A phenylalanine sits on a strand of our target, a CBS domain-containing protein from Bacillaceae, and offers its ring to a nanobody. We change that nanobody round by round, comparing each variant with the incumbent, the best design so far. The structures are computer models, and every effect on binding is predicted from them rather than measured.

The target: MQAQDMMMHDVHRVNHTDSIRTVLAKLIHEEISGMPVTDQSGNIVAYISEEDIMRYIGKHKDFFVDSLYTVAVIPGDRHPFDERIEEVLDLNVMELADDSVLTASVETAGEEVAALLGKDEVKKLPVEKDGRLVGIISRGDVIRHIFHSKL

The starting nanobody: QVKLEESGGGSVQTGGSLRLTCAASGRTSNIFIMGWFRQAPGKEREFVSGIKWYGGNAGYADSVKGRFTISRDNAKNTVDLQMNSLKPEDTAIYYCAAVDSDSDYLTPESFDYWGQGTQVTVSS

Predicted structure:
Amino acid sequence: MQAQDMMMHDVHRVNHTDSIRTVLAKLIHEEISGMPVTDQSGNIVAYISEEDIMRYIGKHKDFFVDSLYTVAVIPGDRHPFDERIEEVLDLNVMELADDSVLTASVETAGEEVAALLGKDEVKKLPVEKDGRLVGIISRGDVIRHIFHSKL
Amino acid sequence: QVKLEESGGGSVQTGGSLRLTCAASGRTSNIFIMGWFRQAPGKEREFVSGIKWYGGNAGYADSVKGRFTISRDNAKNTVDLQMNSLKPEDTAIYYCAAVDSDSDYLTPESFDYWGQGTQVTVSS
Repeated sequence: MQAQDMMMHDVHRVNHTDSIRTVLAKLIHEEISGMPVTDQSGNIVAYISEEDIMRYIGKHKDFFVDSLYTVAVIPGDRHPFDERIEEVLDLNVMELADDSVLTASVETAGEEVAALLGKDEVKKLPVEKDGRLVGIISRGDVIRHIFHSKL
Repeated sequence: QVKLEESGGGSVQTGGSLRLTCAASGRTSNIFIMGWFRQAPGKEREFVSGIKWYGGNAGYADSVKGRFTISRDNAKNTVDLQMNSLKPEDTAIYYCAAVDSDSDYLTPESFDYWGQGTQVTVSS
């Protein structure tokens, strides 16, 4: 049993040149929480999620650094929320995406796929063949594939 | 969890320039602030500059304002410190540091991750 036996083949994705506007349109329309980012050849280069976008638009406080006889300030948000929302739409996806994304190959053993998806930080596992995006696996996909016939 | 590695240190004459780079690896998605501290011989470690991971807002110690510029490049895991108009009093070991909590008040003890440091020497 390999990753290719469990994966969803209809994978939503964006190109590394796309804007966050394009990302959000797809997340909303397809009702998904994140997706792979590919280059123009289809190689996986990053993963973009709702959490990445929330970190950008959420409230950022001033930070005060108390250093020997002085206090330095790292300013928080300079723009109101509505302006930050407009700003994020025009960013390139690679400015927010996680470029350290974990992937599986099509030949990765099912027990190794389960081990990877058991990690808290891994919500979805893109599947590659020769670097090119060919599928994606969720924890639900693994559970359904392994256990459906046993229940 | 987060590993920080500095590069770009070295020796330069008064008035010269250096560019330090800090590369972060590991679980970097939790970083709120990255920045630089320095420690001269016989002195306590002092804040130099820091930048918010998202939004890019930067803060500077008064002693370096106008001479140093902190920036985050297009790679999300790298922060640079451009140091211009260097003076002998800028001679120190420079440490990269990062905060993964949202505390409003920071001291050197509040920074969760530290690099090993890189030497900057400014000769007169």

Numbering runs sequentially along each chain, with no antibody scheme. Our phenylalanine is target Phe63. In the starting model, the binder's CDR3 forms backbone hydrogen bonds with target Phe64 and Asp66, while its framework Phe47 covers target Val65, Ala72 and Ile74.

We begin with Phe32Tyr in CDR1 and Tyr54Trp in CDR2, a pair predicted to be neutral. Either ring at 32 only grazes target Phe63. At 54, tryptophan keeps target Leu96 and trades Arg55 for Tyr56, apparently an even exchange. The starting design stays.

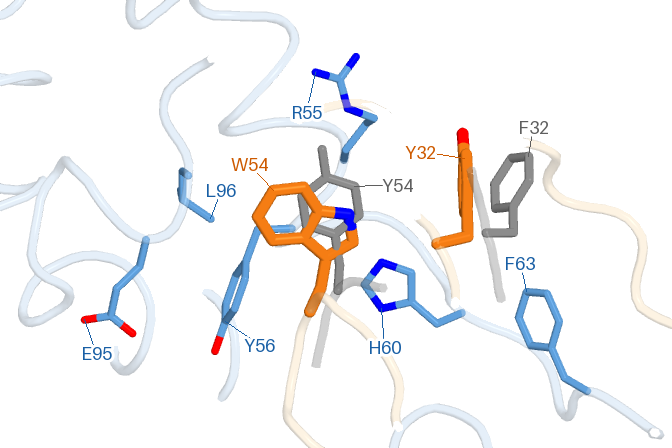
Tyr54Trp and Phe32Tyr near target Arg55, Tyr56, Phe63 and Leu96, with old side chains gray, new ones orange and target residues blue. These views use one predicted model apiece and draw its polar contacts as dashes; the text goes by what most predictions agree on, which may be fewer bonds.

Ser29Gln, in CDR1, brings no predicted change. Serine hydrogen-bonds to target Arg55 through its backbone, something that need not depend on the side chain. Glutamine cannot be placed reliably, however, so that explanation is tentative. We keep serine.

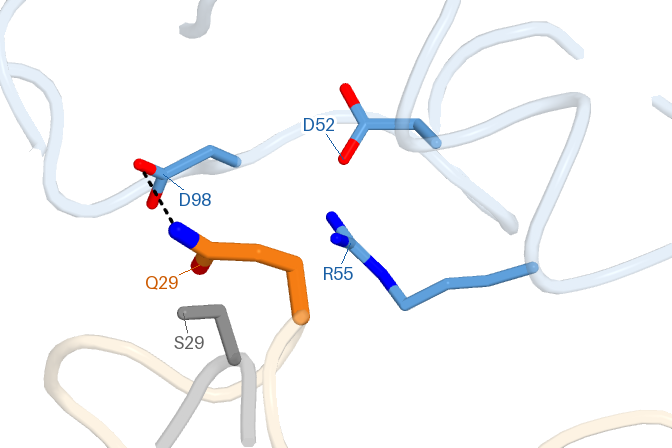
Ser29Gln with target Asp52, Arg55 and Asp98.

Next come Gly50Ser in CDR2 and Pro108Ala in CDR3, for a predicted loss. The original residues only brush target Ile74 and Asp66, respectively. With the variant's pose uncertain, the contacts cannot explain the result, and both substitutions are dropped.

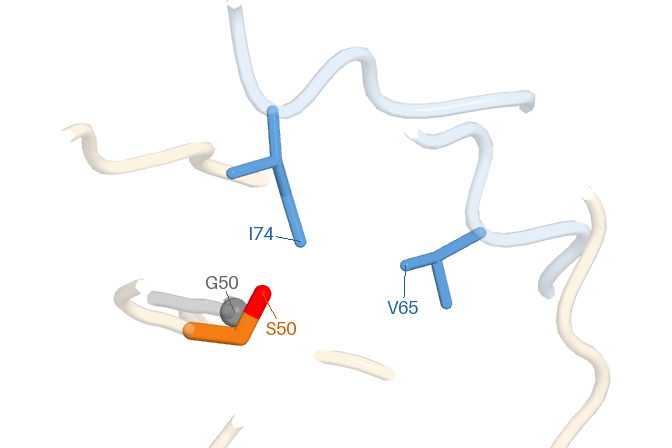
Gly50Ser beside target Val65 and Ile74.

In CDR1, Arg27Leu with Asn30Phe is predicted to be neutral. Arg27 makes a salt bridge to target Glu121, which leucine cannot do, and Asn30 skims target Arg55. Perhaps the bridge contributes little, but the new pose is too uncertain to say. The incumbent stands.

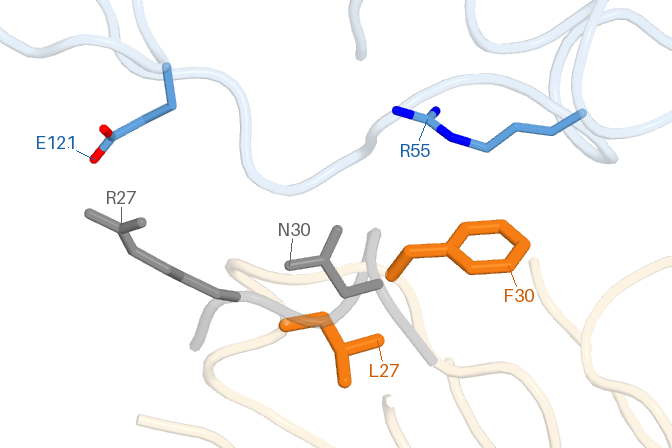
Arg27Leu and Asn30Phe with target Arg55 and Glu121.

Now take Tyr54Leu and Gly55Ile, neighbors in CDR2: a predicted gain. Leucine retains the tyrosine's contacts with target Arg55 and Leu96 and adds Tyr56. Where glycine hardly reached that tyrosine, isoleucine rests against it and target His60. The added nonpolar contact plausibly outweighs losing the binder's Ser29 hydrogen bond and Asn57's packing against target Pro75. The pair shares the credit and enters the incumbent.

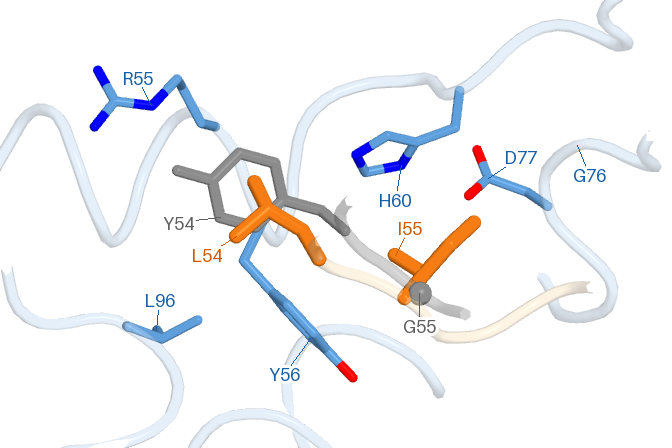
Tyr54Leu and Gly55Ile among target Arg55, Tyr56, His60 and Leu96.

Gly50Arg with Leu54Ile, both in CDR2, gives a large predicted loss, and no dependable pose. Arginine puts a long, charged chain where glycine lay near hydrophobic target Ile74. Isoleucine changes the branching of a residue nestled against target Arg55, Tyr56 and Leu96. Either could be responsible, and we keep neither.

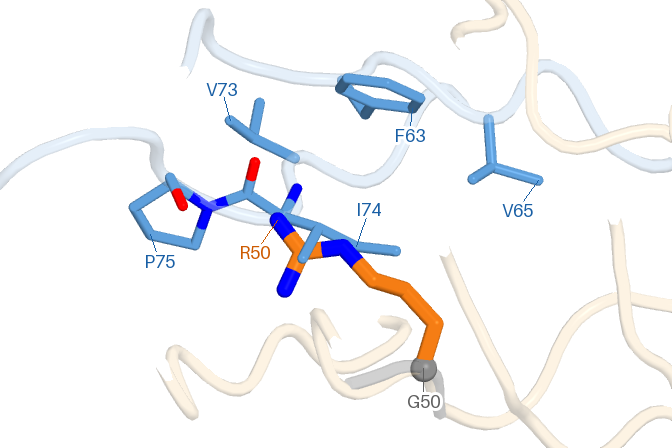
Gly50Arg, with the variant laid onto the earlier design's pose, near target Phe63, Val65 and Ile74.

Leu54Ser alone is predicted to be deleterious. Serine gives up leucine's packing against the target helices and only grazes target Arg55 and His60. Elsewhere, binder Ser29 and Asn77 lose their contacts with target Asp98 and Asp99. Position 54 seems to need nonpolar bulk, so leucine stays.

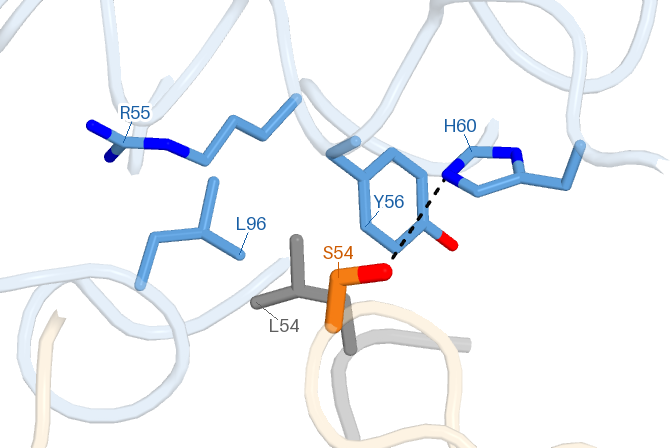
Leu54Ser with target Arg55, Tyr56, His60 and Leu96.

Still in CDR2, Ile55Met with Ala58Val is predicted to be strongly deleterious. Ile55 lay against target Tyr56 and His60, and Ala58 just reached target Val73, Ile74 and Pro75. Methionine is more flexible and valine bulkier, but without a trustworthy pose we cannot assign the cause. Both are discarded.

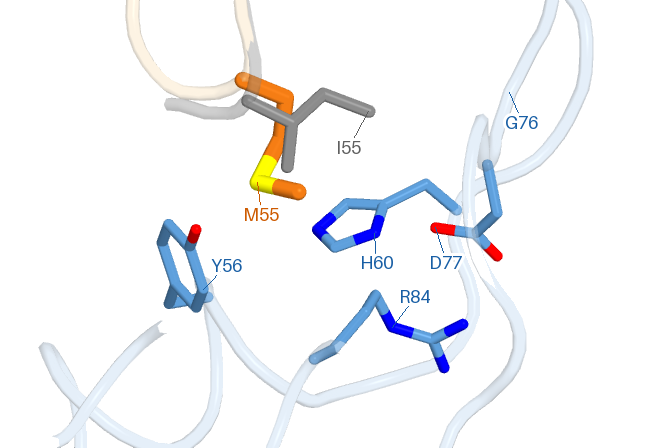
Ile55Met near target Tyr56, His60 and Gly76.

For Lys52Tyr and Gly59Leu, again in CDR2, the result is a predicted loss. Tyrosine keeps lysine's hydrogen bond to the target Lys61 backbone and spreads onto His60 and Gly76. Leucine settles against target Ala72, Val73 and Ile74, where glycine made little contact. But binder Phe47 loses its backbone hydrogen bond to target Ser67, and binder Glu46 leaves target Leu68. The added bulk may unseat the framework, and we retain the incumbent.

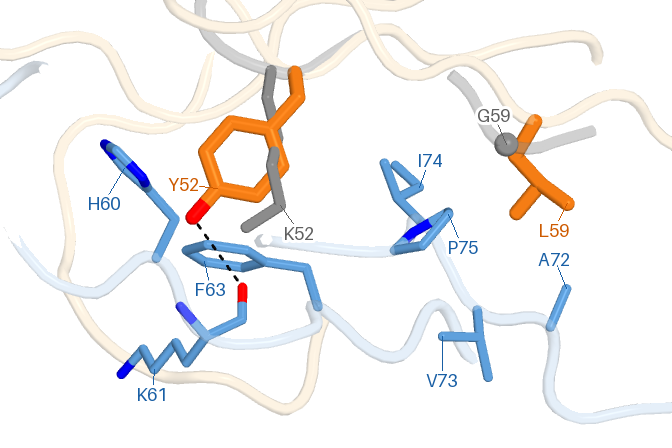
Lys52Tyr and Gly59Leu with target His60, Lys61, Phe63, Ala72 and Ile74.

Ile55Leu in CDR2 with Tyr105Met in CDR3 is also predicted to be deleterious. Leucine meets the same target Tyr56 and His60 as isoleucine. Methionine lies against target Phe64 and forfeits the tyrosine's hydrogen bond to Asp66, while binder Asn74 loses its bond to the target Glu95 backbone. Those polar losses may matter, though neither substitution is isolated. Neither goes forward.

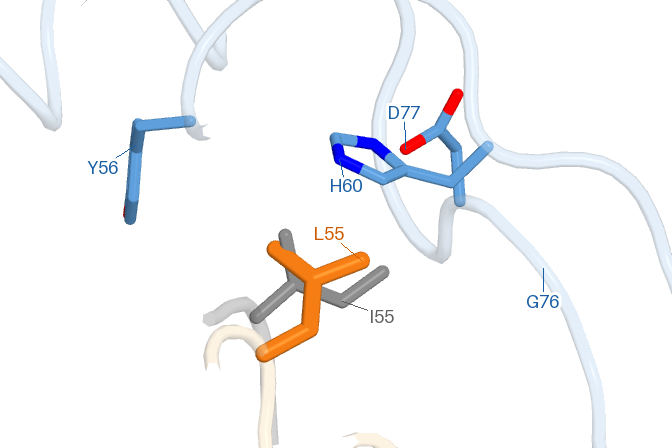
Ile55Leu with target Tyr56, His60, Gly76 and Asp77.

Asn57Gln lengthens a CDR2 side chain by one methylene and is predicted to be beneficial. Asparagine hydrogen-bonded to target Arg78 and the backbone of Pro75 and Gly76. Glutamine keeps only the Gly76 bond, but lies along Pro75 as well as Arg78, and binder Ile55 shifts from target Tyr56 to Gly76. A closer fit to this loop seems to repay the lost bonds. Gln57 joins the incumbent.

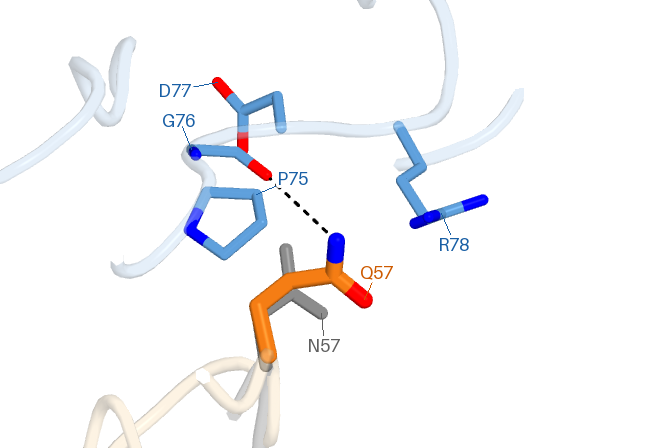
Asn57Gln beside target Pro75, Gly76 and Arg78.

Then we have Lys52Gln in CDR2 and Asp104Pro in CDR3, together a predicted gain. Lysine hydrogen-bonded to the target backbone at Lys61; glutamine, whose amide both donates and accepts, also bonds to it at Ile74 and Pro75. Proline preserves the aspartate's backbone bond to target Phe64, leans against Lys61 instead of Phe63, and may stiffen CDR3. Binder Phe32 now meets target Phe63 and binder Asp102 bonds to target Lys61, although binder Tyr105 lets go of target Asp66. We carry both forward, with the credit shared.

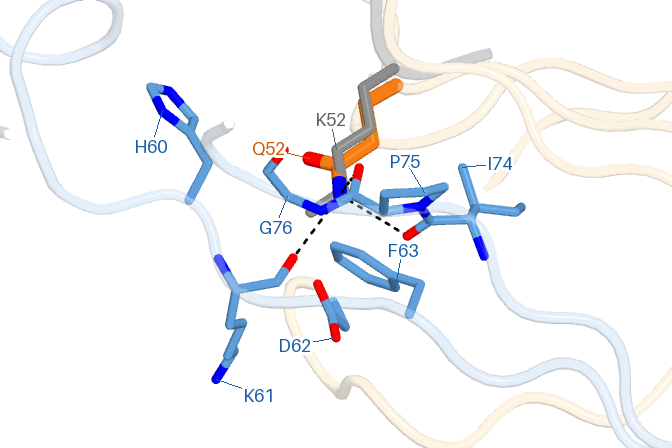
Lys52Gln among target Lys61, Phe63, Ile74 and Pro75.

Back in CDR2, Gln57Trp is predicted to be neutral. The indole keeps contact with target Pro75 and Arg78 and extends to His79, but the hydrogen bond to Gly76 disappears. Extra surface may just offset that bond. Glutamine remains.

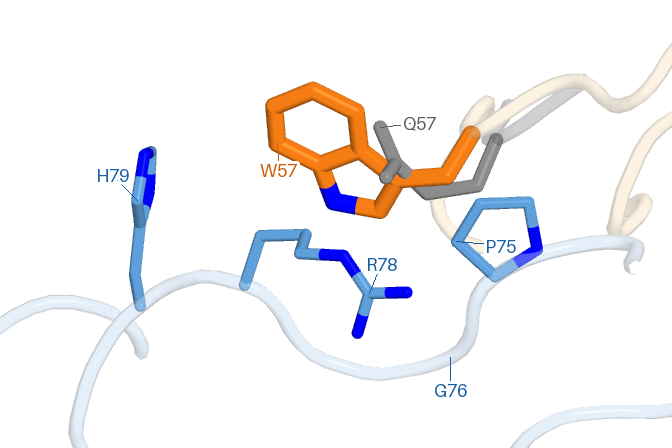
Gln57Trp with target Pro75, Gly76, Arg78 and His79.

Ile33Leu in CDR1 and Ser101Asp in CDR3 leave predicted binding about where it was. Leucine covers target Phe63 and Ile74 as isoleucine does, and either residue at 101 merely brushes Phe63. Similar contacts fit the similar outcome, and the incumbent holds.

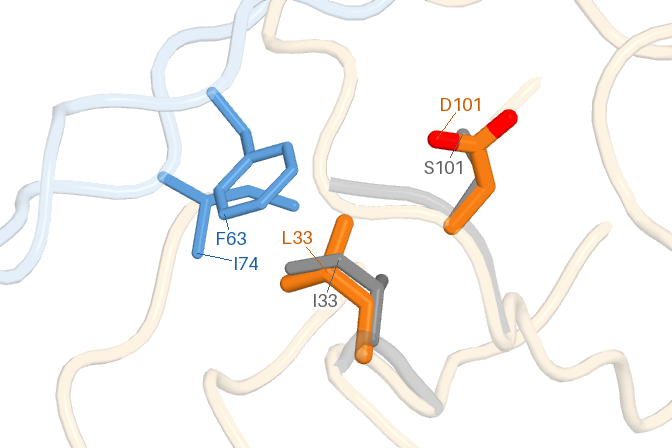
Ile33Leu and Ser101Asp near target Phe63 and Ile74.

With Gln57Phe and Gly59Pro in CDR2, we see a large predicted loss. Neither new residue keeps a stable contact with the target, so glutamine's hold on the Pro75 to Arg78 loop is gone. Since tryptophan was tolerated at 57, a ring alone is an unlikely explanation. Proline may distort the backbone, but it is not tested separately. We drop both.

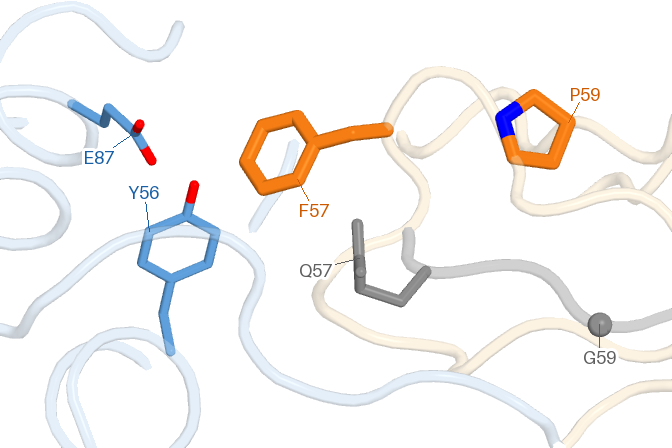
Gln57Phe and Gly59Pro, with the old binder laid onto the new pose, and target Tyr56 and Glu87.

Gln52Met, on its own in CDR2, is predicted to be deleterious. Methionine contacts target Phe63 and Ile74 but cannot make the amide's hydrogen bonds to the target backbone. Binder Phe32, Asp102 and Pro104 lose contacts too. With size roughly matched, this suggests that the amide itself matters, and we keep it.

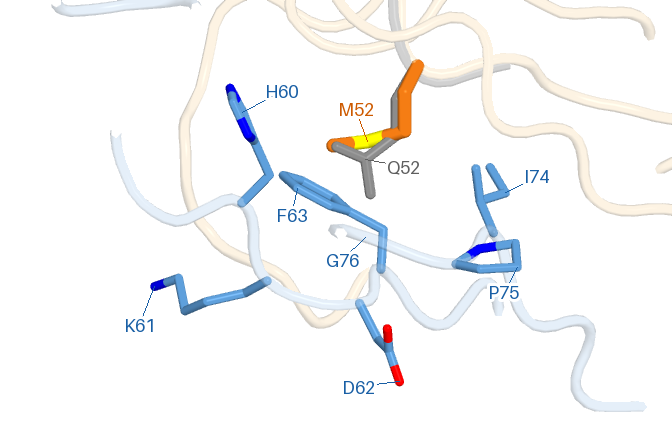
Gln52Met with target Lys61, Phe63, Ile74 and Pro75.

In CDR1, Phe32Tyr and Ile33Val come out as predicted to be neutral. Both new residues still meet target Phe63, though the shorter valine misses Ile74, and binder Asp102 and Pro104 release target Lys61. These losses appear tolerable, and the incumbent is unchanged.

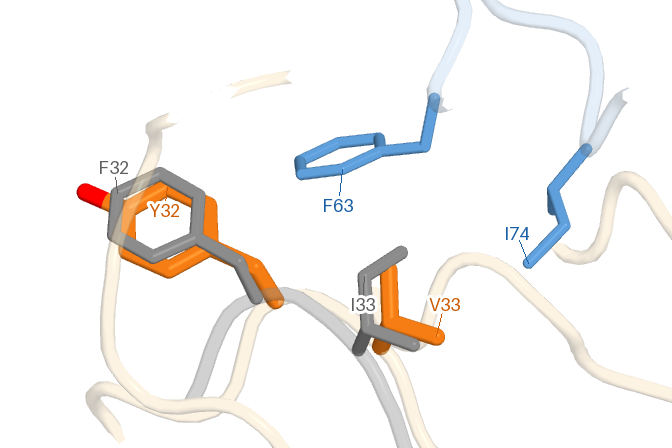
Ile33Val and Phe32Tyr beside target Phe63 and Ile74.

Gly50Tyr, alone in CDR2, yields a predicted loss. The ring presses against target Ile74, which glycine scarcely reached, but binder Phe47 loses its own contact there. Every variant with a side chain at 50 has fared worse, suggesting there is little room. Glycine stays.

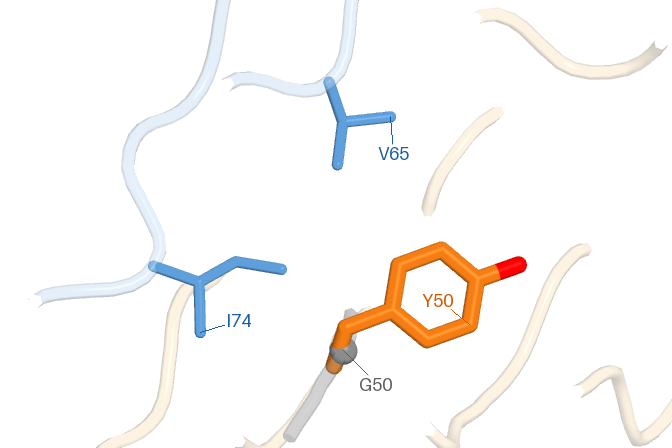
Gly50Tyr beside target Val65 and Ile74.

The best design overall therefore carries Lys52Gln, Tyr54Leu, Gly55Ile, Asn57Gln and Asp104Pro. It shows a large predicted gain over the start, with moderate confidence in its modelled interface.

Its sequence: QVKLEESGGGSVQTGGSLRLTCAASGRTSNIFIMGWFRQAPGKEREFVSGIQWLIGQAGYADSVKGRFTISRDNAKNTVDLQMNSLKPEDTAIYYCAAVDSDSPYLTPESFDYWGQGTQVTVSS

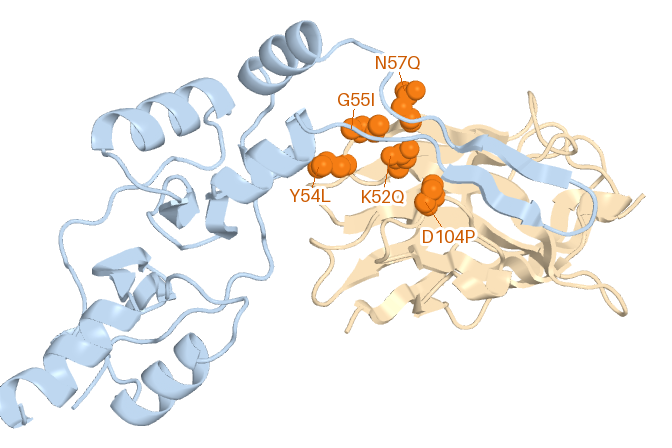
The whole final complex, with the target pale blue, the binder pale orange and side chains that differ from the start as orange spheres.

So what does this target want? The predictions favor hydrophobic cover for its Phe63, Val65 and Ile74, supplied by binder Phe32, Ile33, Phe47 and Leu106, with some latitude at 32 and 33. Alongside, binder Pro104 and Leu106 maintain backbone pairing with the target strand at Phe64 and Asp66.

In CDR2, they favor an amide at 52 to bond with the target backbone, leucine or a comparably bulky residue at 54 against target Arg55, and isoleucine at 55 beside target His60. Position 57 does best with glutamine or tryptophan along target Pro75 and Arg78.

They argue against shrinking 54 to serine, replacing the amide at 52 with a nonpolar chain, and adding a side chain at 50. Substitutions at 58 and 59 also call for caution, though these were only tried in pairs. Above all, avoid bulk that gains a contact by displacing those the binder already makes.